# A nanobody against a Kyrpidia FeS cluster biogenesis domain-containing protein

Target sequence: MTVSPEARRYILDLARAEERPWHGVRLQVIPGCGGLRFILSLDDPRPGDTEITASELTILADPFSATFLDELVVDYSAEEDDLTFRHPDSFGSSC

Starting nanobody (VHH): QVQLQESGGGLVQPGGSLRLSCAASGTKQGLLFAGWYRQAPGKERELVASIRGRGDTKYAESVEGRFTISRDNVKNTLYLQMNSLKPEDTAMYYCRDHLTRSWGQGTQVTVSS

Predicted complex (target, then binder):
Amino acid sequence: MTVSPEARRYILDLARAEERPWHGVRLQVIPGCGGLRFILSLDDPRPGDTEITASELTILADPFSATFLDELVVDYSAEEDDLTFRHPDSFGSSC
Amino acid sequence: QVQLQESGGGLVQPGGSLRLSCAASGTKQGLLFAGWYRQAPGKERELVASIRGRGDTKYAESVEGRFTISRDNVKNTLYLQMNSLKPEDTAMYYCRDHLTRSWGQGTQVTVSS
């Protein structure tokens, strides 16, 4: 899993706004009609999670989502002011 | 499931003002990172304004000084105050929650004499 320096900064800015304690950034992969959708949340570890470190971020993923982590690239788009996700099996947005 | 509902669009004369609203439901974290986007017929969607968790804002050059993005964390609502509207601001305006990557259905803004 690759997280660019800009993406890491964006995620940390998000986390500073959260007042509740959290341990990591949950990545959830949801199959869609055009490929894969990627969702982030701030969360604590749950039974069965895979936990990895990428660019000094703690990443949490359920067993299904964890199968995508190795080839996932997370970057930041200044044009969109948003994260971008690239994976060999991804088609971006849903239909 | 997160649902986003835009409102406040309409027909307005050049130089007029509108205030768009985007109410979020089904999210525990609210609209911490969110933005307004627009798409005119035959054009690609573009960022209009975004806001981050600490209140930092970013604007497209074409709207800076005329539009103001804001957020009400109690009501879980995102706003776009649009002043000094021009015909080129005519577009469908969309709200986006960057955490869940959800879109609203859009609200039409038409600026015409």
């Amino acid at each position: 899993m690759t997280v660019s320096p800009e993406a890491r900064r964006y995620i940390l800015d998000l986390a500073r706004a959260e007042e509740r304690p959290w341990h990591g950034v949950r990545l959830q992969v949801i199959p869609g009609c055009g490929g894969l959708r990627f969702i982030l949340s701030l969360d604590d570890p749950r039974p069965g999670d895979t936990e990895i470190t990428a660019s000094e971020l703690t990443i949490l993923a359920d067993p299904f989502s964890a199968t995508f982590l190795d080839e996932l690239v997370v970057d930041y788009s200044a044009e969109e002011d948003d994260l971008t996700f690239r994976h060999p099996d991804s088609f971006g947005s849903s239909c | 499931q997160v649902q986003l509902q835009e409102s406040g669009g309409g027909l307005v004369q050049p130089g007029g003002s509108l205030r768009l609203s985007c109410a979020a439901s089904g999210t525990k974290q609210g609209l911490l990172f969110a933005g307004w986007y627009r798409q005119a017929p035959g054009k690609e969607r573009e960022l209009v304004a975004s806001i981050r968790g600490r209140g930092d804002t970013k604007y497209a050059e074409s709207v800076e000084g005329r539009f103001t993005i804001s957020r009400d964390n109690v009501k879980n609502t995102l706003y776009l105050q649009m002043n000094s509207l021009k015909p080129e601001d005519t577009a469908m305006y969309y709200c986006r929650d960057h955490l869940t990557r959800s879109w609203g259905q859009g609200t039409q803004v038409t600026v015409s004499s």

Numbering is sequential along each chain, with no antibody scheme applied. The site on the target spans a helix (Tyr10 to Ala17), a strand (Arg37 to Asp43) with Phe85 nearby, and an acidic patch (Glu80, Asp81, Asp82).

At the start, the nanobody's Leu32 and Phe33 rest on the helix, and its Leu99 pairs with the strand. Its Arg45, Arg52 and Arg96 form salt bridges with the acidic patch.

All structures and changes in binding here are computed, and none is confirmed by measurement. Each candidate carries one or more swaps in the nanobody and is compared with the parent, the best design up to that point.

## The strand and the acidic patch

R101Q, in CDR3, is predicted to be beneficial and becomes the parent. Arg101 hydrogen-bonds to the backbone of target Leu83 and lies against Phe85. Gln101 keeps Phe85, bonds to the Phe38 backbone instead, and packs against Arg37 and Phe38. A neutral amide may sit more comfortably beside the target's positive Arg37.

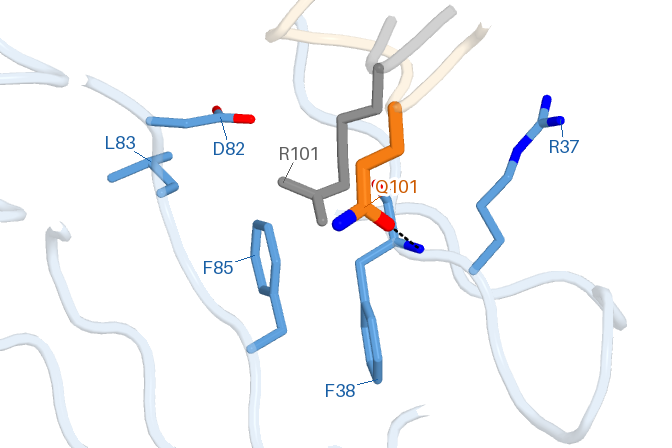
R101Q near Arg37, Phe38, Leu83 and Phe85, with the old side chain gray, the new one orange and target residues blue. Each close-up shows one of several predicted models, with close polar atoms joined by dashes; the text goes by what most predictions agree on, which may be fewer bonds.

K58G, in CDR2, scores far below the parent. Lys58 rests against target Asp81, whereas glycine makes no lasting contact. Losing a long, positive side chain at the acidic patch is the likely cost.

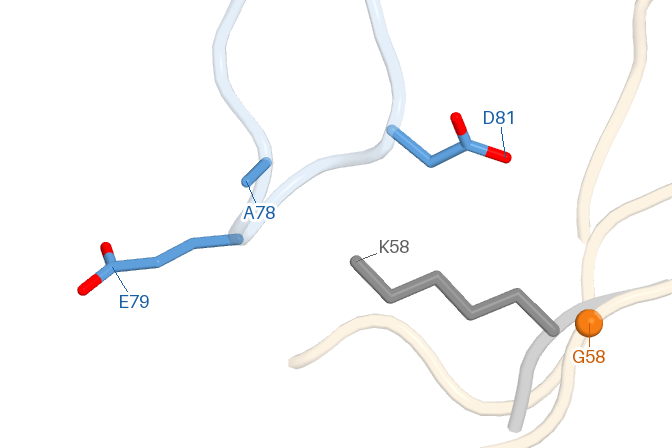
K58G beside target Ala78, Glu79 and Asp81.

For T100D, in CDR3, the predicted effect is negative. Thr100 bonds through its backbone to target Arg37 and packs against Ile39. Asp100 keeps Ile39 and trades that bond for a salt bridge with Arg37, which may not repay the cost of desolvating a charge.

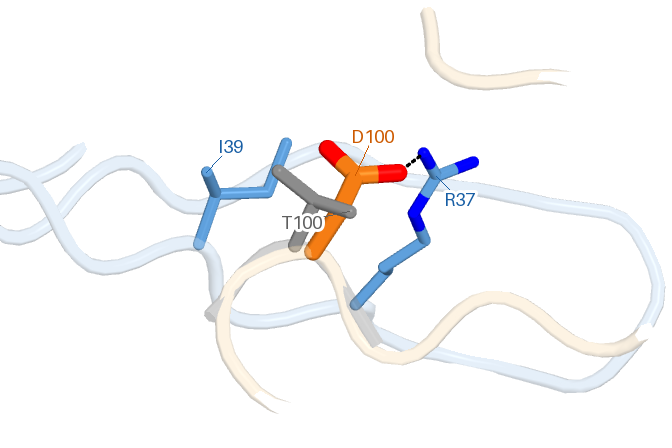
T100D with target Arg37 and Ile39.

Together, L32S, S50G and L99H make the nanobody much less likely to bind, by the model. In the parent, Leu32 (CDR1) and Leu99 (CDR3) cover target Leu14, and Ser50 (CDR2) hydrogen-bonds to Asp81. The candidate has no reliable placement. Lost hydrophobic cover is a plausible cause, but the swaps cannot be separated.

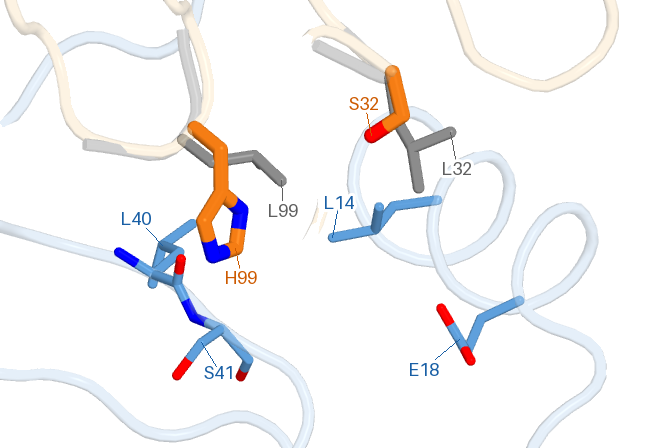
L99H and L32S laid onto the parent's pose, near target Leu14 and Leu40.

The candidate with R54Y, T100Y and Q101M scores below the parent, and its pose shifts. In CDR2, Tyr54 abandons the arginine's contact with target Arg16. Tyr100 bonds to Glu18 instead of Arg37, and Met101 lies on Leu40 without the glutamine's bond to Phe38. The new contacts apparently fail to replace the old ones.

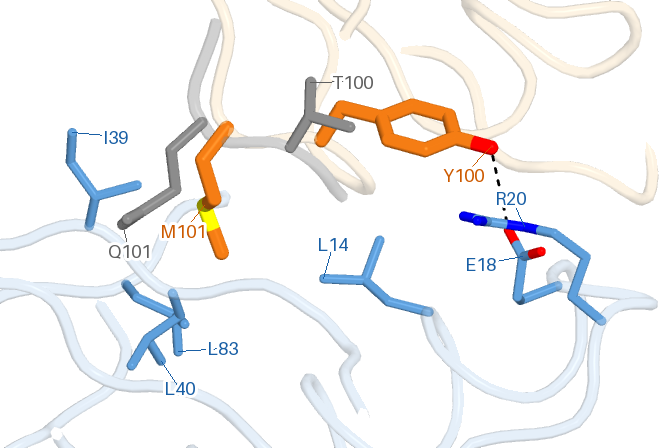
Q101M and T100Y near target Glu18, Ile39 and Leu40, with the old binder laid onto the new pose.

Q101I alone is predicted to be strongly deleterious, and no dependable pose emerges. Isoleucine branches near the backbone and cannot reproduce the amide's hydrogen bond to target Phe38, which suggests that hydrophobic packing is not enough here.

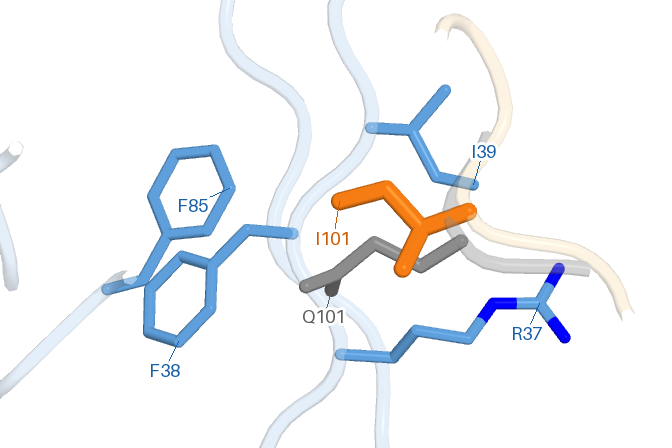
Q101I laid onto the parent's pose, near target Arg37, Phe38 and Phe85.

## CDR1 and the helix face

K28W with L32N, both in CDR1, has a negative predicted effect. Trp28 removes the lysine's positive charge from beside target Arg46 but finds no stable contact. Asn32 gives up the leucine's packing on Leu14, which may outweigh any relief from repulsion.

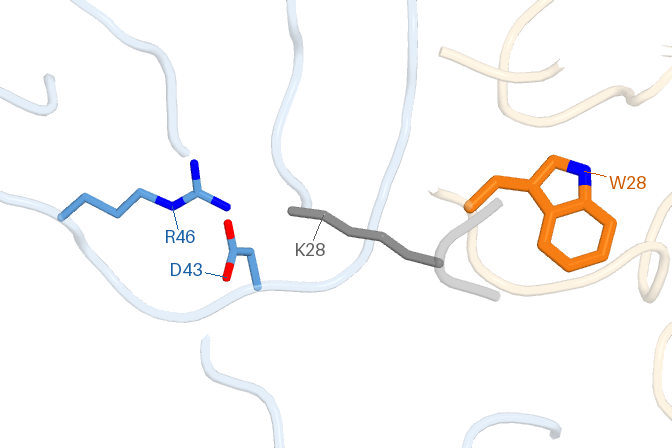
K28W near target Asp43 and Arg46.

Combining L32N, F33L and R52Y scores far below the parent and leaves the pose uncertain. All three original residues touch the target's helix. Arg52, in CDR2, also forms salt bridges with Asp13 and Asp81 and bonds to Tyr76. Tyrosine cannot supply that charge, though the other swaps may share the blame.

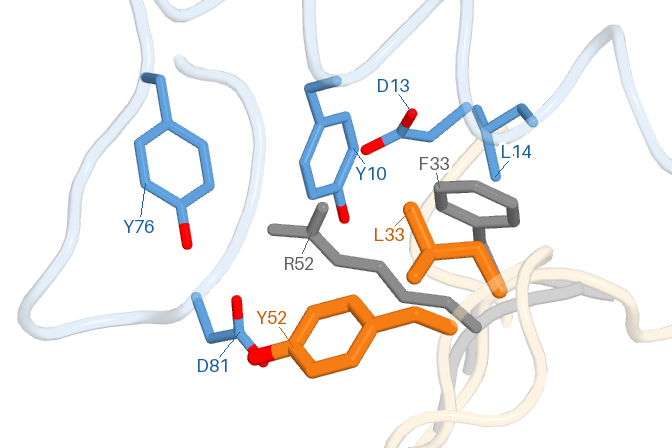
R52Y and F33L among target Tyr10, Asp13, Leu14, Tyr76 and Asp81.

F33H with Q101R is predicted to be beneficial, and both pass into the new parent. Like phenylalanine, His33 packs against target Tyr10 and Leu14. It loses Asp13 but hydrogen-bonds to Tyr10, as the nanobody's His98 stops doing so. Arg101 keeps the contacts with Phe38 and Phe85. This design differs from the start only by F33H and outscores it, pointing to the polar ring as the gain.

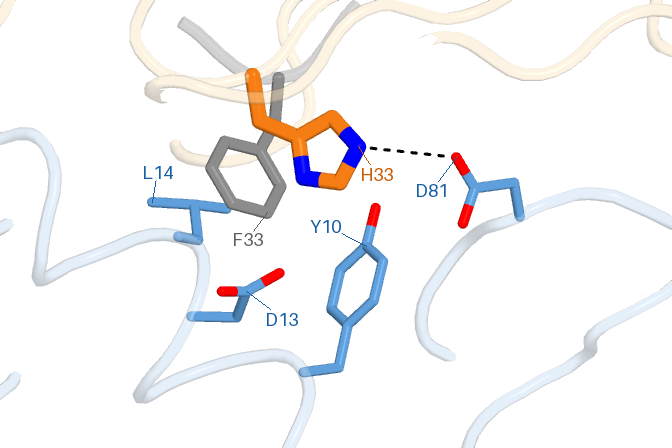
F33H with target Tyr10, Asp13, Leu14 and Asp81.

## Around Leu14 and Leu40

With Q29R, R54D and L99M, binding is less likely, by the model. In CDR1, Arg29 leaves the glutamine's partner, target Leu42, for the Ala17 backbone and a salt bridge with Glu19. Asp54 hardly reaches Arg16 despite its opposite charge, and Met99 reproduces the leucine's contacts. The nanobody's Leu32 also comes off Leu14 and Ala17, so disturbed CDR1 packing may be responsible.

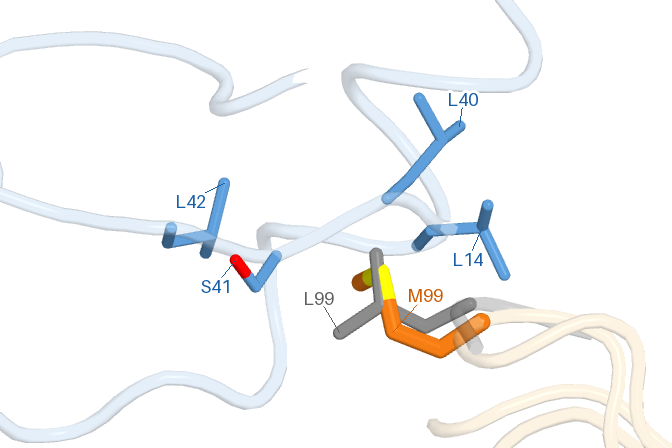
L99M against target Leu14, Leu40, Ser41 and Leu42.

K58R with L99F scores far below the parent. Arg58 adds a salt bridge with target Asp81 and hydrogen bonds to Tyr76 and the Ala78 backbone. Phe99 keeps the leucine's contacts and also reaches Leu42. These richer contacts do not explain the drop.

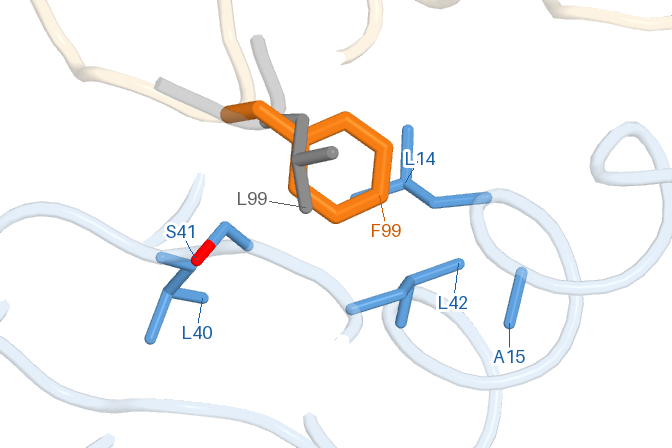
L99F near target Leu14, Leu40, Ser41 and Leu42.

The predicted effect of Q29L, R54L and L99H is strongly negative, with no trustworthy pose. Leu29 lacks the amide that bonds to target Leu42, Leu54 replaces the arginine near Arg16, and His99 is a polar ring where leucine meets Leu14 and Leu40. Both candidates carrying His99 lose their pose, although neither isolates it.

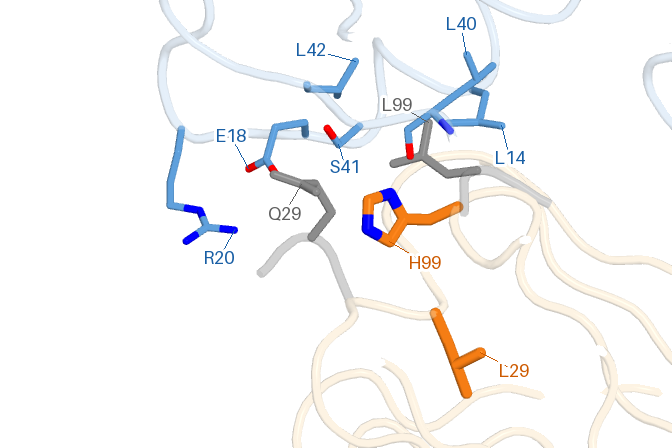
L99H and Q29L laid onto the parent's pose, near target Leu14, Leu40 and Leu42.

## Along the strand

R54E with R101H is predicted to be highly deleterious, and the model cannot settle on a placement. Glu54 could in principle attract target Arg16, while His101 may be unable to reach the Phe38 backbone as arginine does. Either swap could be the cause.

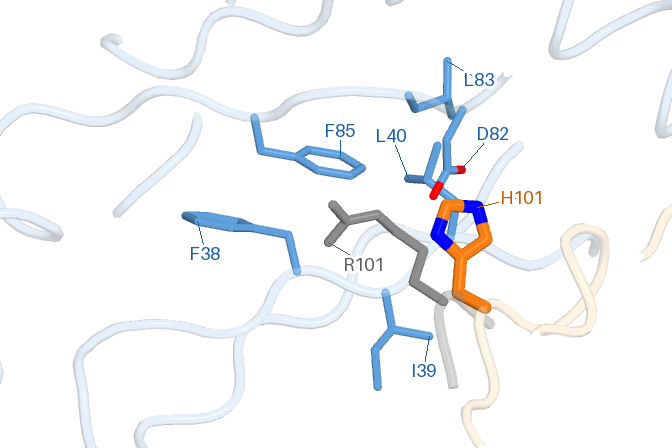
R101H near target Phe38, Leu40 and Phe85.

T100S scores above the parent and replaces it. Both residues only graze target Phe38, Ile39 and Leu40, so local contacts do not explain the gain. Elsewhere, the nanobody's Gln29 gains packing on Glu18, and its framework Leu47 gains a backbone bond to Glu80. Dropping a methyl group may let the loops settle differently.

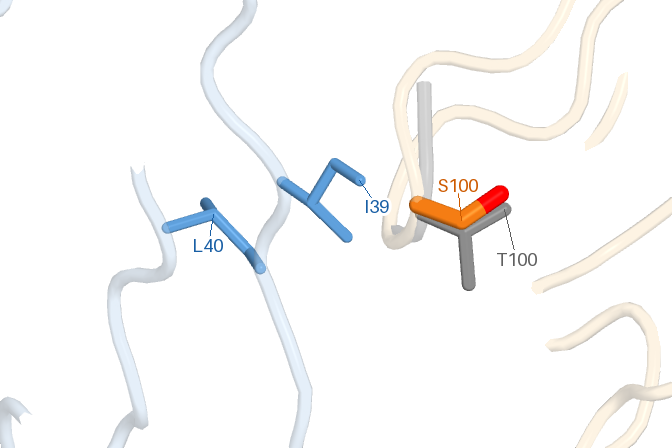
T100S beside target Ile39 and Leu40.

K28I, Q29N and R101Q together are more likely to bind, by the model, and all are carried forward. Ile28 keeps a backbone bond to target Arg20 and packs on Ser41, shedding both the lysine's salt bridge with Asp43 and its closeness to Arg46. Asn29 retains Leu42, adds a hydrogen bond to Glu18 and touches Ser41. Gln101 preserves the arginine's contacts, and the nanobody's Lys58 gains a salt bridge with Asp81. CDR1 appears better seated, but no single swap can claim the improvement.

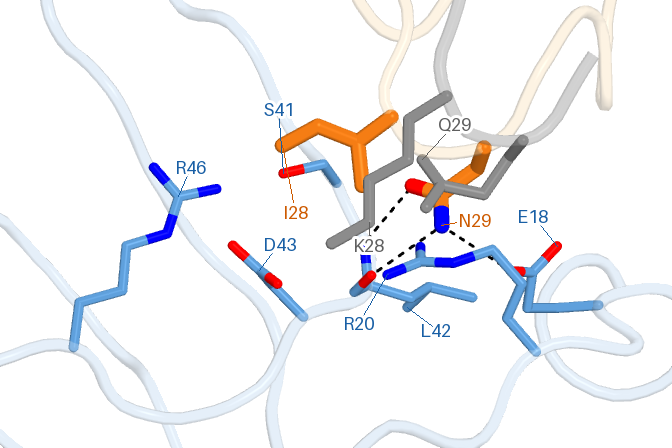
Q29N and K28I among target Glu18, Arg20, Ser41, Leu42, Asp43 and Arg46.

## The helix end and the strand edge

L32Y has a large negative predicted effect. The parent's Leu32 packs against target Ala17, whereas the tyrosine candidate has no convincing pose. The ring or its hydroxyl may be hard to accommodate.

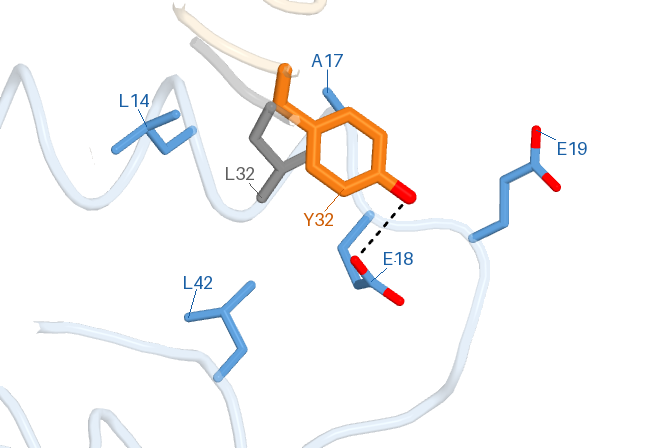
L32Y near target Leu14, Ala17 and Glu18.

L32F also scores far below the parent, again without a reliable pose. Phenylalanine has no hydroxyl, so ring size or shape is the likelier problem beside target Ala17.

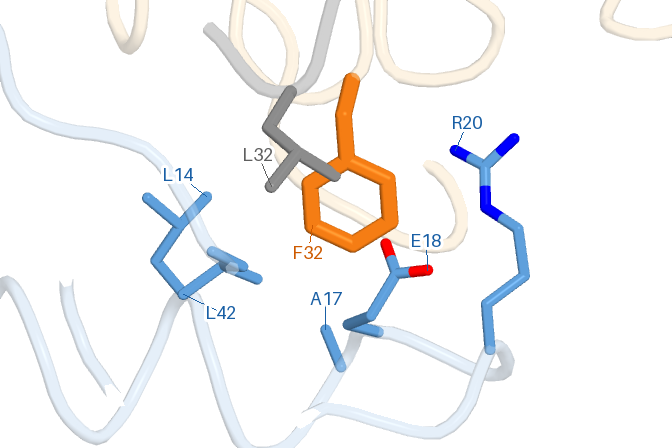
L32F near target Leu14, Ala17 and Leu42.

R54Q, S100Y and S102T are jointly predicted to be strongly deleterious, and the pose moves. Gln54 only brushes target Arg16, where arginine packs against both Arg16 and Ala17. Tyr100 loses the serine's backbone bond to Arg37, and Thr102, in CDR3, loses a faint contact with that residue. The nanobody's Ile28 and Asn29 slip off Ser41. Both Tyr100 candidates shift, suggesting, without proving, that bulk here displaces the loop.

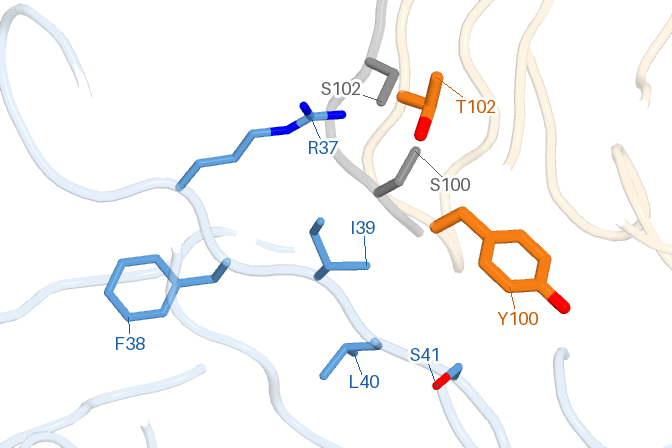
S100Y and S102T along the target strand from Arg37 to Ser41.

## What the target wants

The best design carries K28I, Q29N, F33H, T100S and R101Q. It scores far above the start, and its interface is predicted with confidence.

Final sequence: QVQLQESGGGLVQPGGSLRLSCAASGTINGLLHAGWYRQAPGKERELVASIRGRGDTKYAESVEGRFTISRDNVKNTLYLQMNSLKPEDTAMYYCRDHLSQSWGQGTQVTVSS

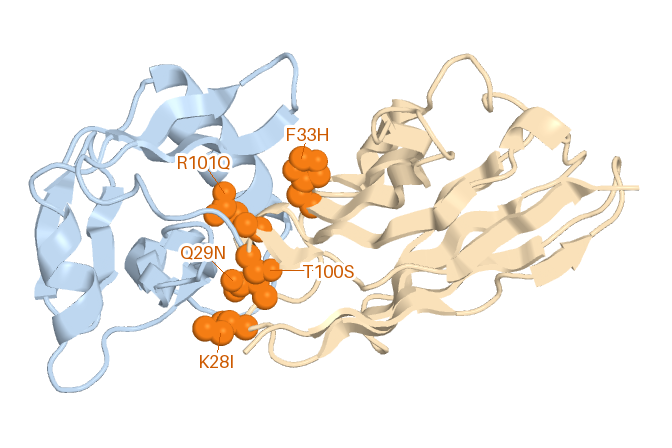
The whole final complex, with the target pale blue, the binder pale orange and side chains that differ from the start as orange spheres.

At the target's helix, the predictions favor a medium aliphatic Leu32 against Ala17 and a polar ring, His33, that packs on Leu14 while bonding to Tyr10 and Asp81. At its acidic patch, they favor keeping the nanobody's positive Arg52 and Lys58 on Asp81, with Arg96 and His98 on Asp82. Of these four, only Lys58 is swapped alone.

Along the target's strand, they favor Leu99 paired with Leu40, a small neutral Ser100, and a flexible hydrogen-bond donor such as Gln101 for the Phe38 backbone. Ile28 and Asn29, supported only as part of a group, extend the interface over Ser41 and Leu42.

The model disfavors aromatic rings at nanobody position 32, glycine at 58, aspartate at 100 and isoleucine at 101. Combined swaps also argue, less firmly, against small polar residues at 32, rings at 99 or 100, and replacing Arg54, despite its nearness to target Arg16. Added salt bridges do not reliably help, and the predictions instead favor modest changes that preserve the pose and the backbone bonds to the strand.